# Editing a minibinder against the methyltransferase RsmD

The target is bacterial 16S rRNA (guanine(966)-N(2))-methyltransferase RsmD: MRVIAGERKGHALKAVPGNNTRPTTDKVKESLFSIIGPFFDGDMVLDLFAGSGGLGIEALSRGAERAVFIDQAALAIKTIRQNLEGCHFTERAEVYRNDAERALKLLHKNEWKFDLVFLDPPYKKQQLEKLLVTLEKLELVNENGRIICEHDKEAIMPDTIGKFEKIKSVSYGITVLSIFEFQEA

The starting design is a 63-residue minibinder: MTKEEKEAVKKELRRQRIIAYKRLLALAEAVFGEDFSPEQKALFQRGVDRLNDFFNELLKKYQ

Predicted complex (target, then binder):
Amino acid sequence: MRVIAGERKGHALKAVPGNNTRPTTDKVKESLFSIIGPFFDGDMVLDLFAGSGGLGIEALSRGAERAVFIDQAALAIKTIRQNLEGCHFTERAEVYRNDAERALKLLHKNEWKFDLVFLDPPYKKQQLEKLLVTLEKLELVNENGRIICEHDKEAIMPDTIGKFEKIKSVSYGITVLSIFEFQEA
Amino acid sequence: MTKEEKEAVKKELRRQRIIAYKRLLALAEAVFGEDFSPEQKALFQRGVDRLNDFFNELLKKYQ
């Protein structure tokens, strides 16, 4: 897998070793970023279950200002840091090994706000809805900010969760990307 | 140039890249209509790739 576009186009990315995590394919990344990008200027990014960091790194390559990468797995954190170093993005990134809920509370305490949030939790349906509620409650998302939720087809996401409205849903085999937009008013 | 001056130029180049993309899209929509065929999507994407590569050449000057 690789960076598809932006400043680091073509750069190879390492996968997280040895487990049942499915990496986002180059085709899925290209399609997703054609919808939410294709280029950014100053966007703040949260990759909350980052894995290899592929989505957050793609956003940085396309012009996002900063990205925060969260994962609980030590191997994921190591992989994220290796990929950031290879792309020369270390100074534009923050990498934390943490539980997602605790990370969101710390991000709120430190007054972070995000324009793009990527969510791919291991227990998809209930956790995704709860995370969207938490993101709203903790005021972590800027006006018109977009939340990209990866889930299985069977895990149907509601059209509206609080002030988040689903603006698009895209399927790739058994995987669905649901894209929500935040509207304060 | 200082590090801060280089970052300011790179930020302006990224802003101009978005403007250039929007103008390329508007041109493509004017010529193709809003619903691109698969061949028209591929041609447009090649234009986006060339725009990306051009701005990467500019950005490299300020690394």
């Amino acid at each position: 897998m690789r960076v598809i576009a932006g400043e680091r186009k073509g750069h190879a990315l390492k996968a997280v070793p040895g487990n049942n995590t499915r990496p986002t394919t180059d085709k899925v990344k290209e399609s997703l970023f054609s919808i939410i990008g294709p280029f950014f200027d100053g966007d703040m990014v949260l990759d909350l279950f980052a894995g290899s960091g592929g989505l957050g790194i793609e956003a940085l390559s396309r012009g996002a200002e900063r990205a925060v990468f969260i994962d609980q797995a030590a191997l994921a954190i190591k992989t994220i840091r290796q990929n950031l170093e290879g792309c020369h993005f270390t100074e534009r990134a923050e990498v934390y090994r943490n539980d997602a809920e605790r990370a969101l509370k710390l991000l709120h305490k430190n007054e972070w706000k995000f324009d793009l949030v990527f969510l791919d939790p291991p227990y998809k349906k209930q956790q995704l809805e709860k995370l969207l509620v938490t993101l709203e409650k903790l005021e972590l998302v800027n006006e018109n900010g977009r939340i990209i939720c990866e889930h299985d087809k069977e895990a149907i996401m509601p059209d509206t969760i609080g002030k988040f409205e689903k603006i698009k849903s895209v399927s790739y085999g058994i995987t669905v990307l649901s894209i929500f937009e935040f509207q304060e008013a | 140039m200082t590090k801060e001056e280089k970052e300011a130029v790179k930020k302006e180049l990224r802003r101009q890249r978005i403007i250039a993309y929007k103008r390329l899209l508007a041109l493509a929509e004017a010529v193709f209509g809003e619903d691109f065929s698969p061949e028209q999507k591929a041609l447009f994407q090649r234009g986006v790739d060339r725009l990306n590569d051009f701005f990467n050449e500019l950005l490299k000057k300020y690394q």

The site consists mostly of target loops, including A5 to K9 and P38 to D41. Binder R17, I18 and Y21 on helix 1 surround target F39, together with V48, L51 and N52 on helix 2. Binder K3, R14 and D53 form salt bridges with target E91, E7 and K9, respectively.

All structures and outcomes here are computed predictions, not laboratory measurements. Each mutant is made from, and compared with, the best design so far, called the parent sequence.

## Helix 2 and the target loop around G6

Q: The first mutant has K to R at position 11 and N to D at position 52. Binder K11 grazes target D41, while N52 rests against target F39 and hydrogen-bonds to the G6 backbone. Does the modelled complex tighten or loosen?

A: It tightens, and both edits enter the parent sequence. R11 lightly touches target D41 and E65, D52 keeps the asparagine's contacts, and binder N56 gains packing against target G6. Better charge matching may help, but neither edit can be credited alone.

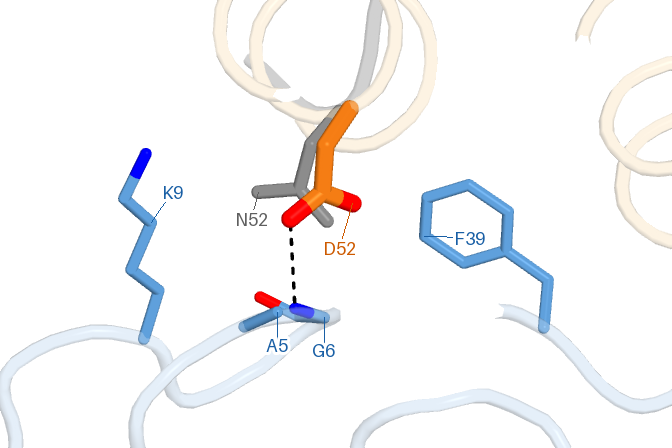
N to D at position 52, with the old side chain gray, the new one orange, and target A5, G6, K9 and F39 blue. Dashes in these pictures mark polar contacts in a single prediction; the description keeps to bonds found in a majority of the models.

Q: Binder A28 has no lasting target contact, and L59 lies against target E7. How do A to F at position 28 and L to F at position 59 alter recognition?

A: Predicted recognition improves, and both edits are kept. F28 makes no lasting contact either, and F59 still meets E7. The rings might stabilise the binder or cover E7 better, though the contacts do not explain the gain.

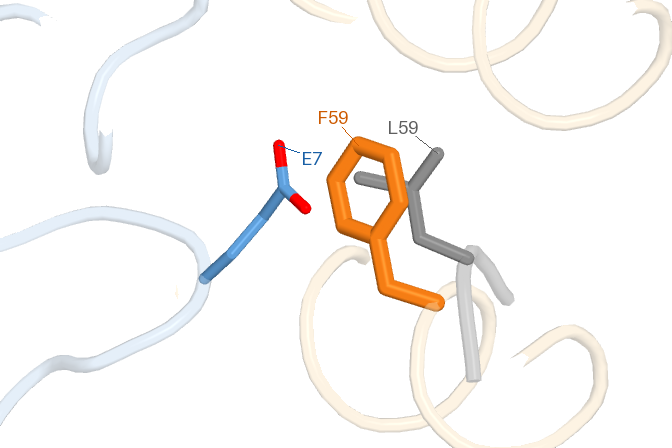
L to F at position 59, beside target E7.

Q: Binder E34 sits in a loop without a steady target partner, and F59 leans on target E7. Would a mutant with E to G at position 34 and F to M at position 59 bind better or worse?

A: Predicted binding is far worse. The binder shifts, M59 only brushes E7, and binder R17 loses target F39 and R62, although binder K22 and F44 reach target D41 and P38, respectively. A floppier loop, the lost ring or both could be responsible.

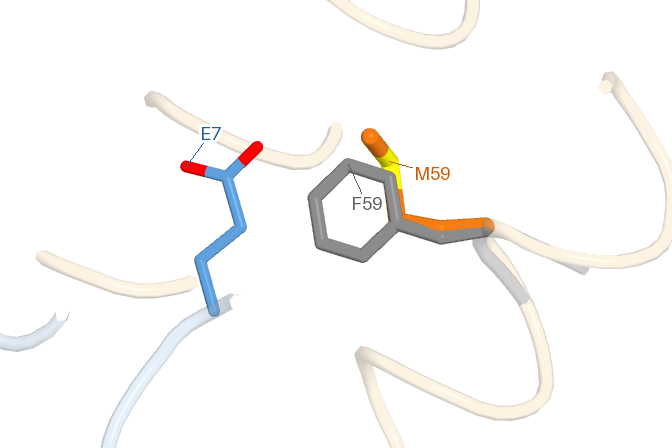
F to M at position 59 near target E7, with the old binder laid onto the new pose.

## Around target F39

Q: Binder D52 contacts target A5 and F39 and hydrogen-bonds to the G6 backbone. Would D to Y at position 52 be an upgrade?

A: No, it is a large predicted downgrade, and the binder can no longer be placed reliably. Tyrosine is probably too bulky for a spot that accommodates the shorter aspartate and asparagine.

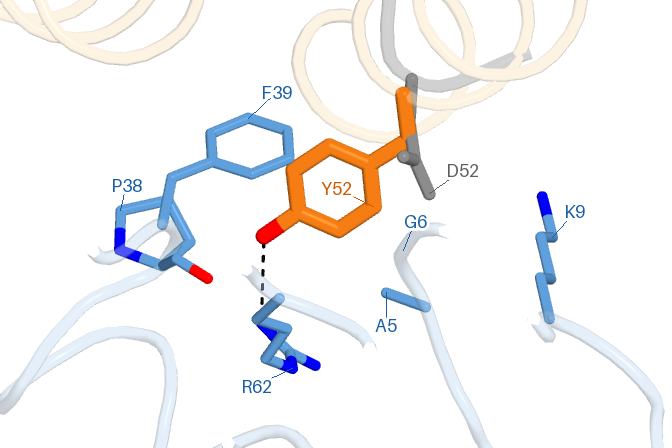
D to Y at position 52, among target A5, G6, K9, P38, F39 and R62.

Q: Binder R17 and L51 both press against target F39, and R17 hydrogen-bonds to the backbone of target R62. Are R to M at position 17 and L to M at position 51 likely to reinforce the interaction?

A: No, they are predicted to undermine it severely, leaving no dependable pose. Methionine cannot replace arginine's side-chain hydrogen bond, which may matter, but the edit at 51 could also be to blame.

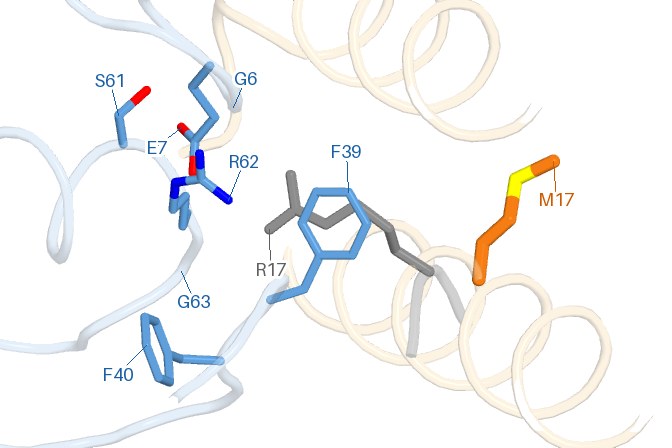
R to M at position 17, laid onto the earlier design's pose, near target F39, F40 and R62.

Q: Binder I18 nestles against target F39, F40 and D41. What does I to V at position 18 do to affinity?

A: Predicted affinity increases, and V18 joins the parent sequence. It keeps the same partners, and binder R15 now rests on target D41, while binder L51 and D52 ease away from target F39 and A5, respectively. Valine is one carbon smaller and may let helix 1 settle more comfortably against the loop.

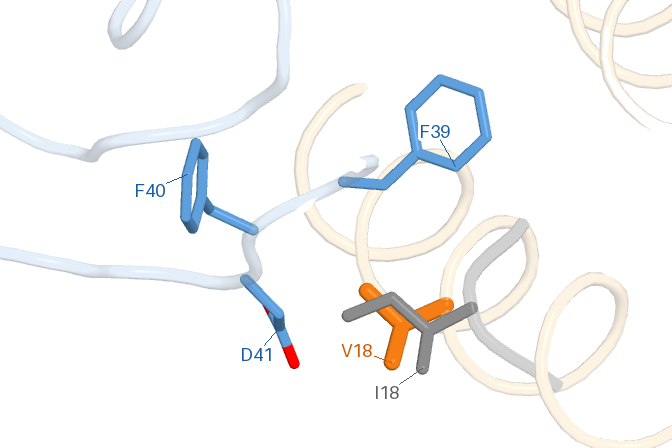
I to V at position 18, against target F39, F40 and D41.

Q: Binder L51 now only skims target F39. Does L to I at position 51 tighten or loosen the modelled complex?

A: It loosens greatly, and no trustworthy pose emerges. So faint a contact does not explain the loss. Isoleucine branches closer to the backbone and might disturb packing between the binder's helices.

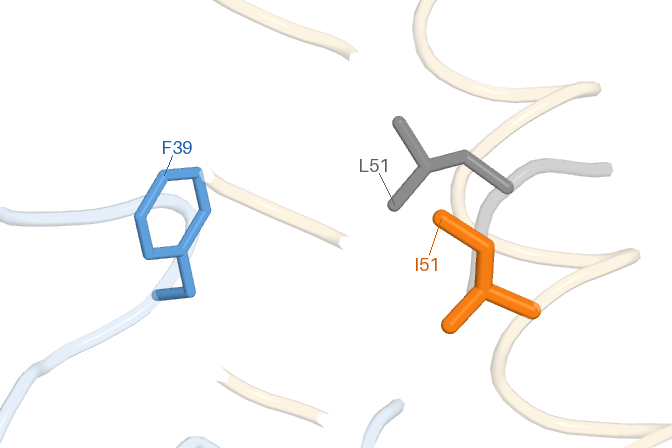
L to I at position 51, beside target F39.

Q: Starting again from that light touch between binder L51 and target F39, how does L to Y at position 51 alter recognition?

A: Predicted recognition worsens. Y51 finds no steady target partner, and binder Y21 loses its packing against F39, though D52 regains target A5. The larger ring may displace its neighbours, again suggesting that leucine's shape matters here.

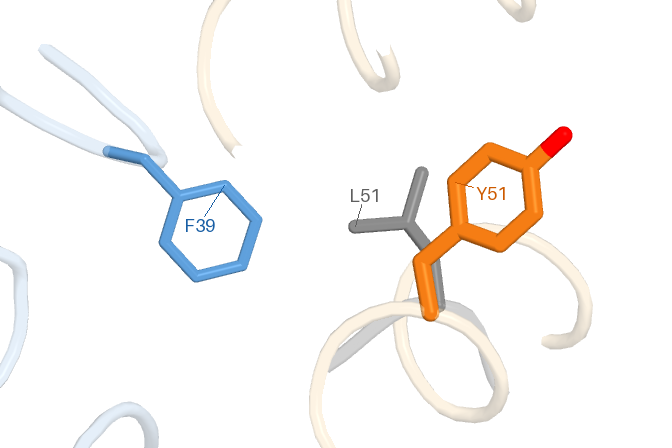
L to Y at position 51, beside target F39.

## The charged rim and its neighbours

Q: Binder K3 forms a salt bridge with target E91. Suppose someone swaps K to Y at position 3: is that an upgrade?

A: No, the prediction is more of a wash, so K3 stays. Y3 hardly reaches E91, suggesting that this bridge adds little, as is common for ion pairs exposed to water.

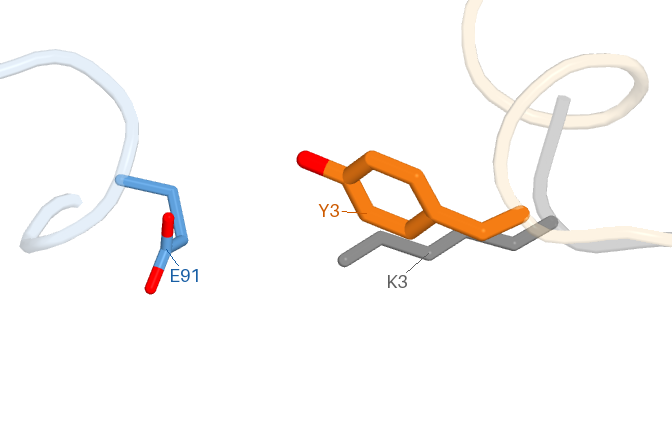
K to Y at position 3, near target E91.

Q: Binder F59 lies against target E7, and Q63 grazes target R8. Are F to I at position 59 and Q to E at position 63 likely to reinforce the interaction?

A: No, its predicted strength is about the same, and neither edit is kept. I59 still meets E7, and E63 forms a salt bridge with R8. A bridge at the mobile chain end may be worth little, or the edits may offset each other.

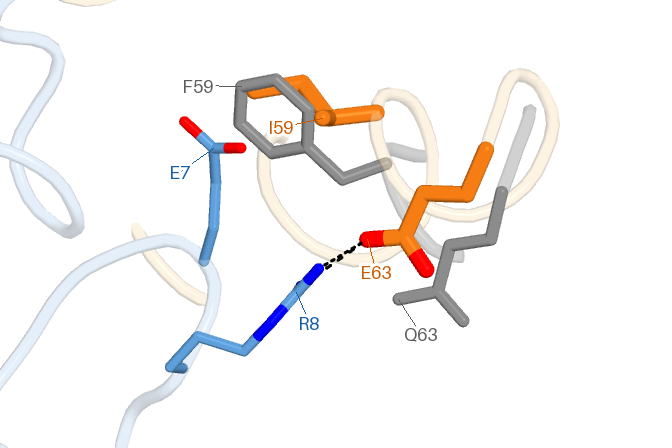
F to I at position 59 and Q to E at position 63, with target E7 and R8.

Q: In the current parent sequence, R11 forms a salt bridge with target E65, and V18 contacts target F39, F40 and D41. How do R to K at position 11 and V to F at position 18 affect affinity?

A: Predicted affinity decreases. K11 only brushes E65, F18 keeps valine's partners, and binder R17 adds packing against target R62. Crowding at 18 would fit valine's advantage over isoleucine, but lysine may contribute too.

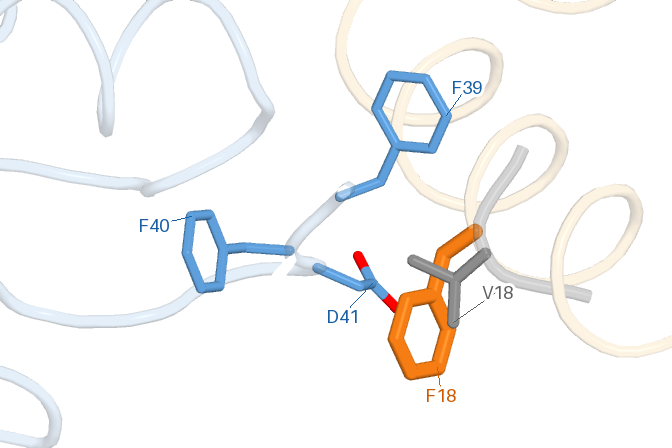
V to F at position 18, against target F39, F40 and D41.

Q: R to H at position 11 replaces the arginine paired with target E65. Does the modelled complex tighten or loosen?

A: Neither; it is essentially unchanged, and R11 stays. H11 makes only glancing contact with target D41 and E65, so the salt bridge appears dispensable.

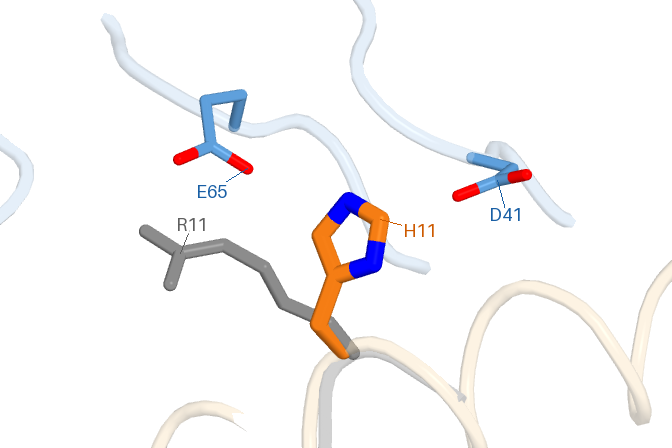
R to H at position 11, near target D41 and E65.

Q: Binder N56 hydrogen-bonds to the backbone of target G6. How does N to H at position 56 alter recognition?

A: Predicted recognition is about the same, so N56 remains. H56 trades the hydrogen bond for packing against target E7 and K9. Elsewhere, binder R17, L51 and D52 gain packing while R15 loses it, and these changes may roughly cancel.

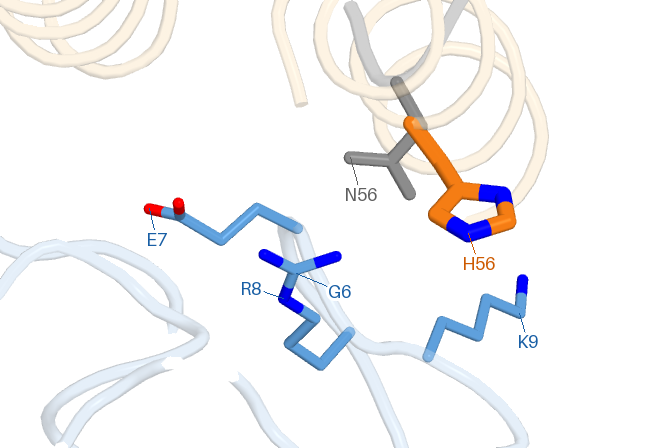
N to H at position 56, alongside target G6, E7, R8 and K9.

## Helix 1 facing target D41 and E65

Q: Binder R11 pairs with target E65, and R15 rests on target D41. Would a mutant with R to H at both positions 11 and 15 bind better or worse?

A: Neither; predicted binding is similar, and the parent sequence stands. H11 hydrogen-bonds to E65, while H15 both touches and hydrogen-bonds to D41. Histidine is usually uncharged, so polar contacts seem sufficient beside these acids.

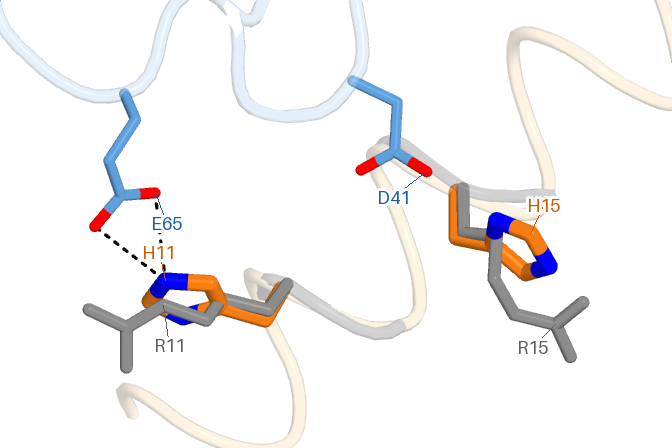
R to H at positions 11 and 15, facing target D41 and E65.

Q: Binder R11 and D53 form salt bridges with target E65 and K9, respectively. Would R to P at position 11 with D to N at position 53 be an upgrade?

A: No, it is a predicted downgrade. P11 just grazes target D41, N53 hydrogen-bonds to K9, and binder D52 picks up a salt bridge with K9. Since histidine is tolerated at 11, proline's tendency to break helices is a plausible cause, although the edit at 53 is not ruled out.

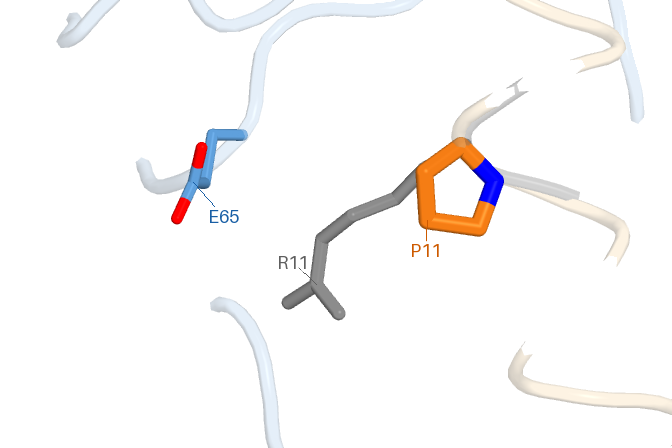
R to P at position 11, near target E65.

Q: Binder R15 leans on target D41, and Q63 scarcely reaches target R8. Are R to E at position 15 and Q to M at position 63 likely to reinforce the interaction?

A: No, they are expected to undermine it. E15 still contacts D41, bringing negative charges together, while M63 remains marginal. Repulsion is the likelier explanation and fits the tolerance for histidine at 15, but neither edit is tested alone.

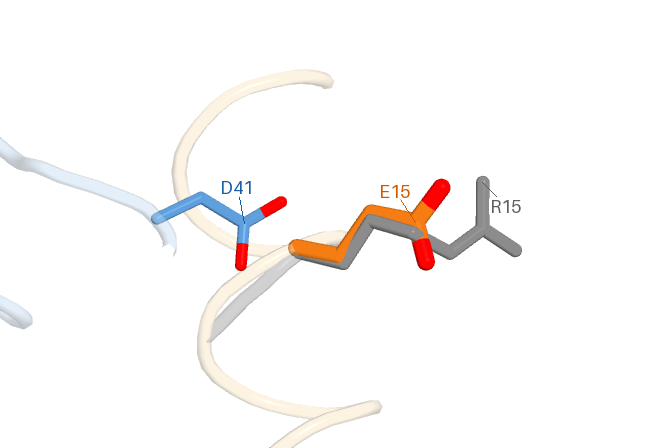
R to E at position 15, beside target D41.

Q: Binder R14 forms a salt bridge with target E7, touches G63 and lies near the like-charged R92. Binder V18 contacts target F39, F40 and D41. What do R to N at position 14 and V to I at position 18 do to affinity?

A: Predicted affinity falls sharply, and the binder's placement becomes uncertain. Restoring I18 undoes an earlier gain, but the otherwise identical design with R14 has a defined interface. That points to the edit at 14, probably because short, neutral asparagine cannot replace arginine's contacts with E7 and G63.

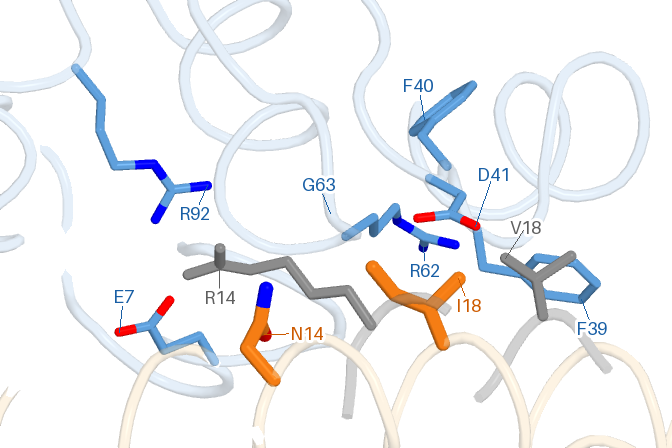
V to I at position 18 and R to N at position 14, with target E7, F39, F40, D41, G63 and R92.

Q: Binder R11 pairs with target E65, and V18 sits against target F39, F40 and D41. Do R to E at position 11 and V to L at position 18 tighten or loosen the modelled complex?

A: They loosen it greatly, leaving no reliable pose to inspect. Glutamate may repel target E65 and D41, and leucine may fit poorly where valine sits, but their effects cannot be separated.

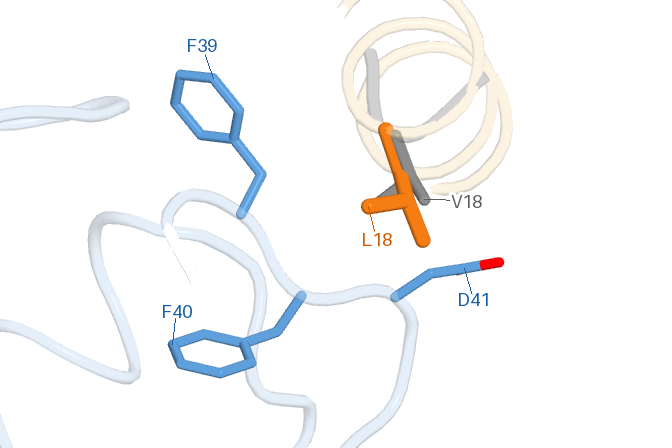
V to L at position 18, laid onto the earlier design's pose, with target F39, F40 and D41.

## The whole interface

The best design carries K to R at position 11, I to V at position 18, A to F at position 28, N to D at position 52 and L to F at position 59. It is predicted to bind far better than the start, with a confidently modelled interface.

Its sequence is: MTKEEKEAVKRELRRQRVIAYKRLLALFEAVFGEDFSPEQKALFQRGVDRLDDFFNELFKKYQ

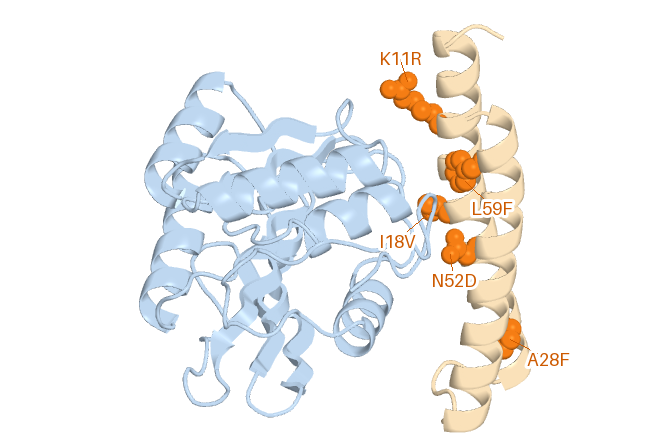
The final complex, with the target pale blue, the binder pale orange and side chains that differ from the start as orange spheres.

The predictions favor a close fit around target F39, supplied by binder R17, V18, Y21, V48 and D52. Small, hydrophobic valine does best among the residues tried at 18, a short polar side chain suits 52, and leucine is preferred at 51. Binder R17, D52 and N56 hydrogen-bond to the target backbone, although histidine can stand in at 56. Target E7 is well served by arginine at binder position 14 and a sizeable hydrophobic residue at 59.

On the rim, the predictions favor arginine or histidine at binder positions 11 and 15, and the salt bridges from 3 and 11 appear optional. They argue against tyrosine at 52 and isoleucine or tyrosine at 51. With less certainty, because the edits come in pairs, they also discourage acids at 11 or 15, proline at 11, leucine or phenylalanine at 18, glycine at 34 and the loss of R17.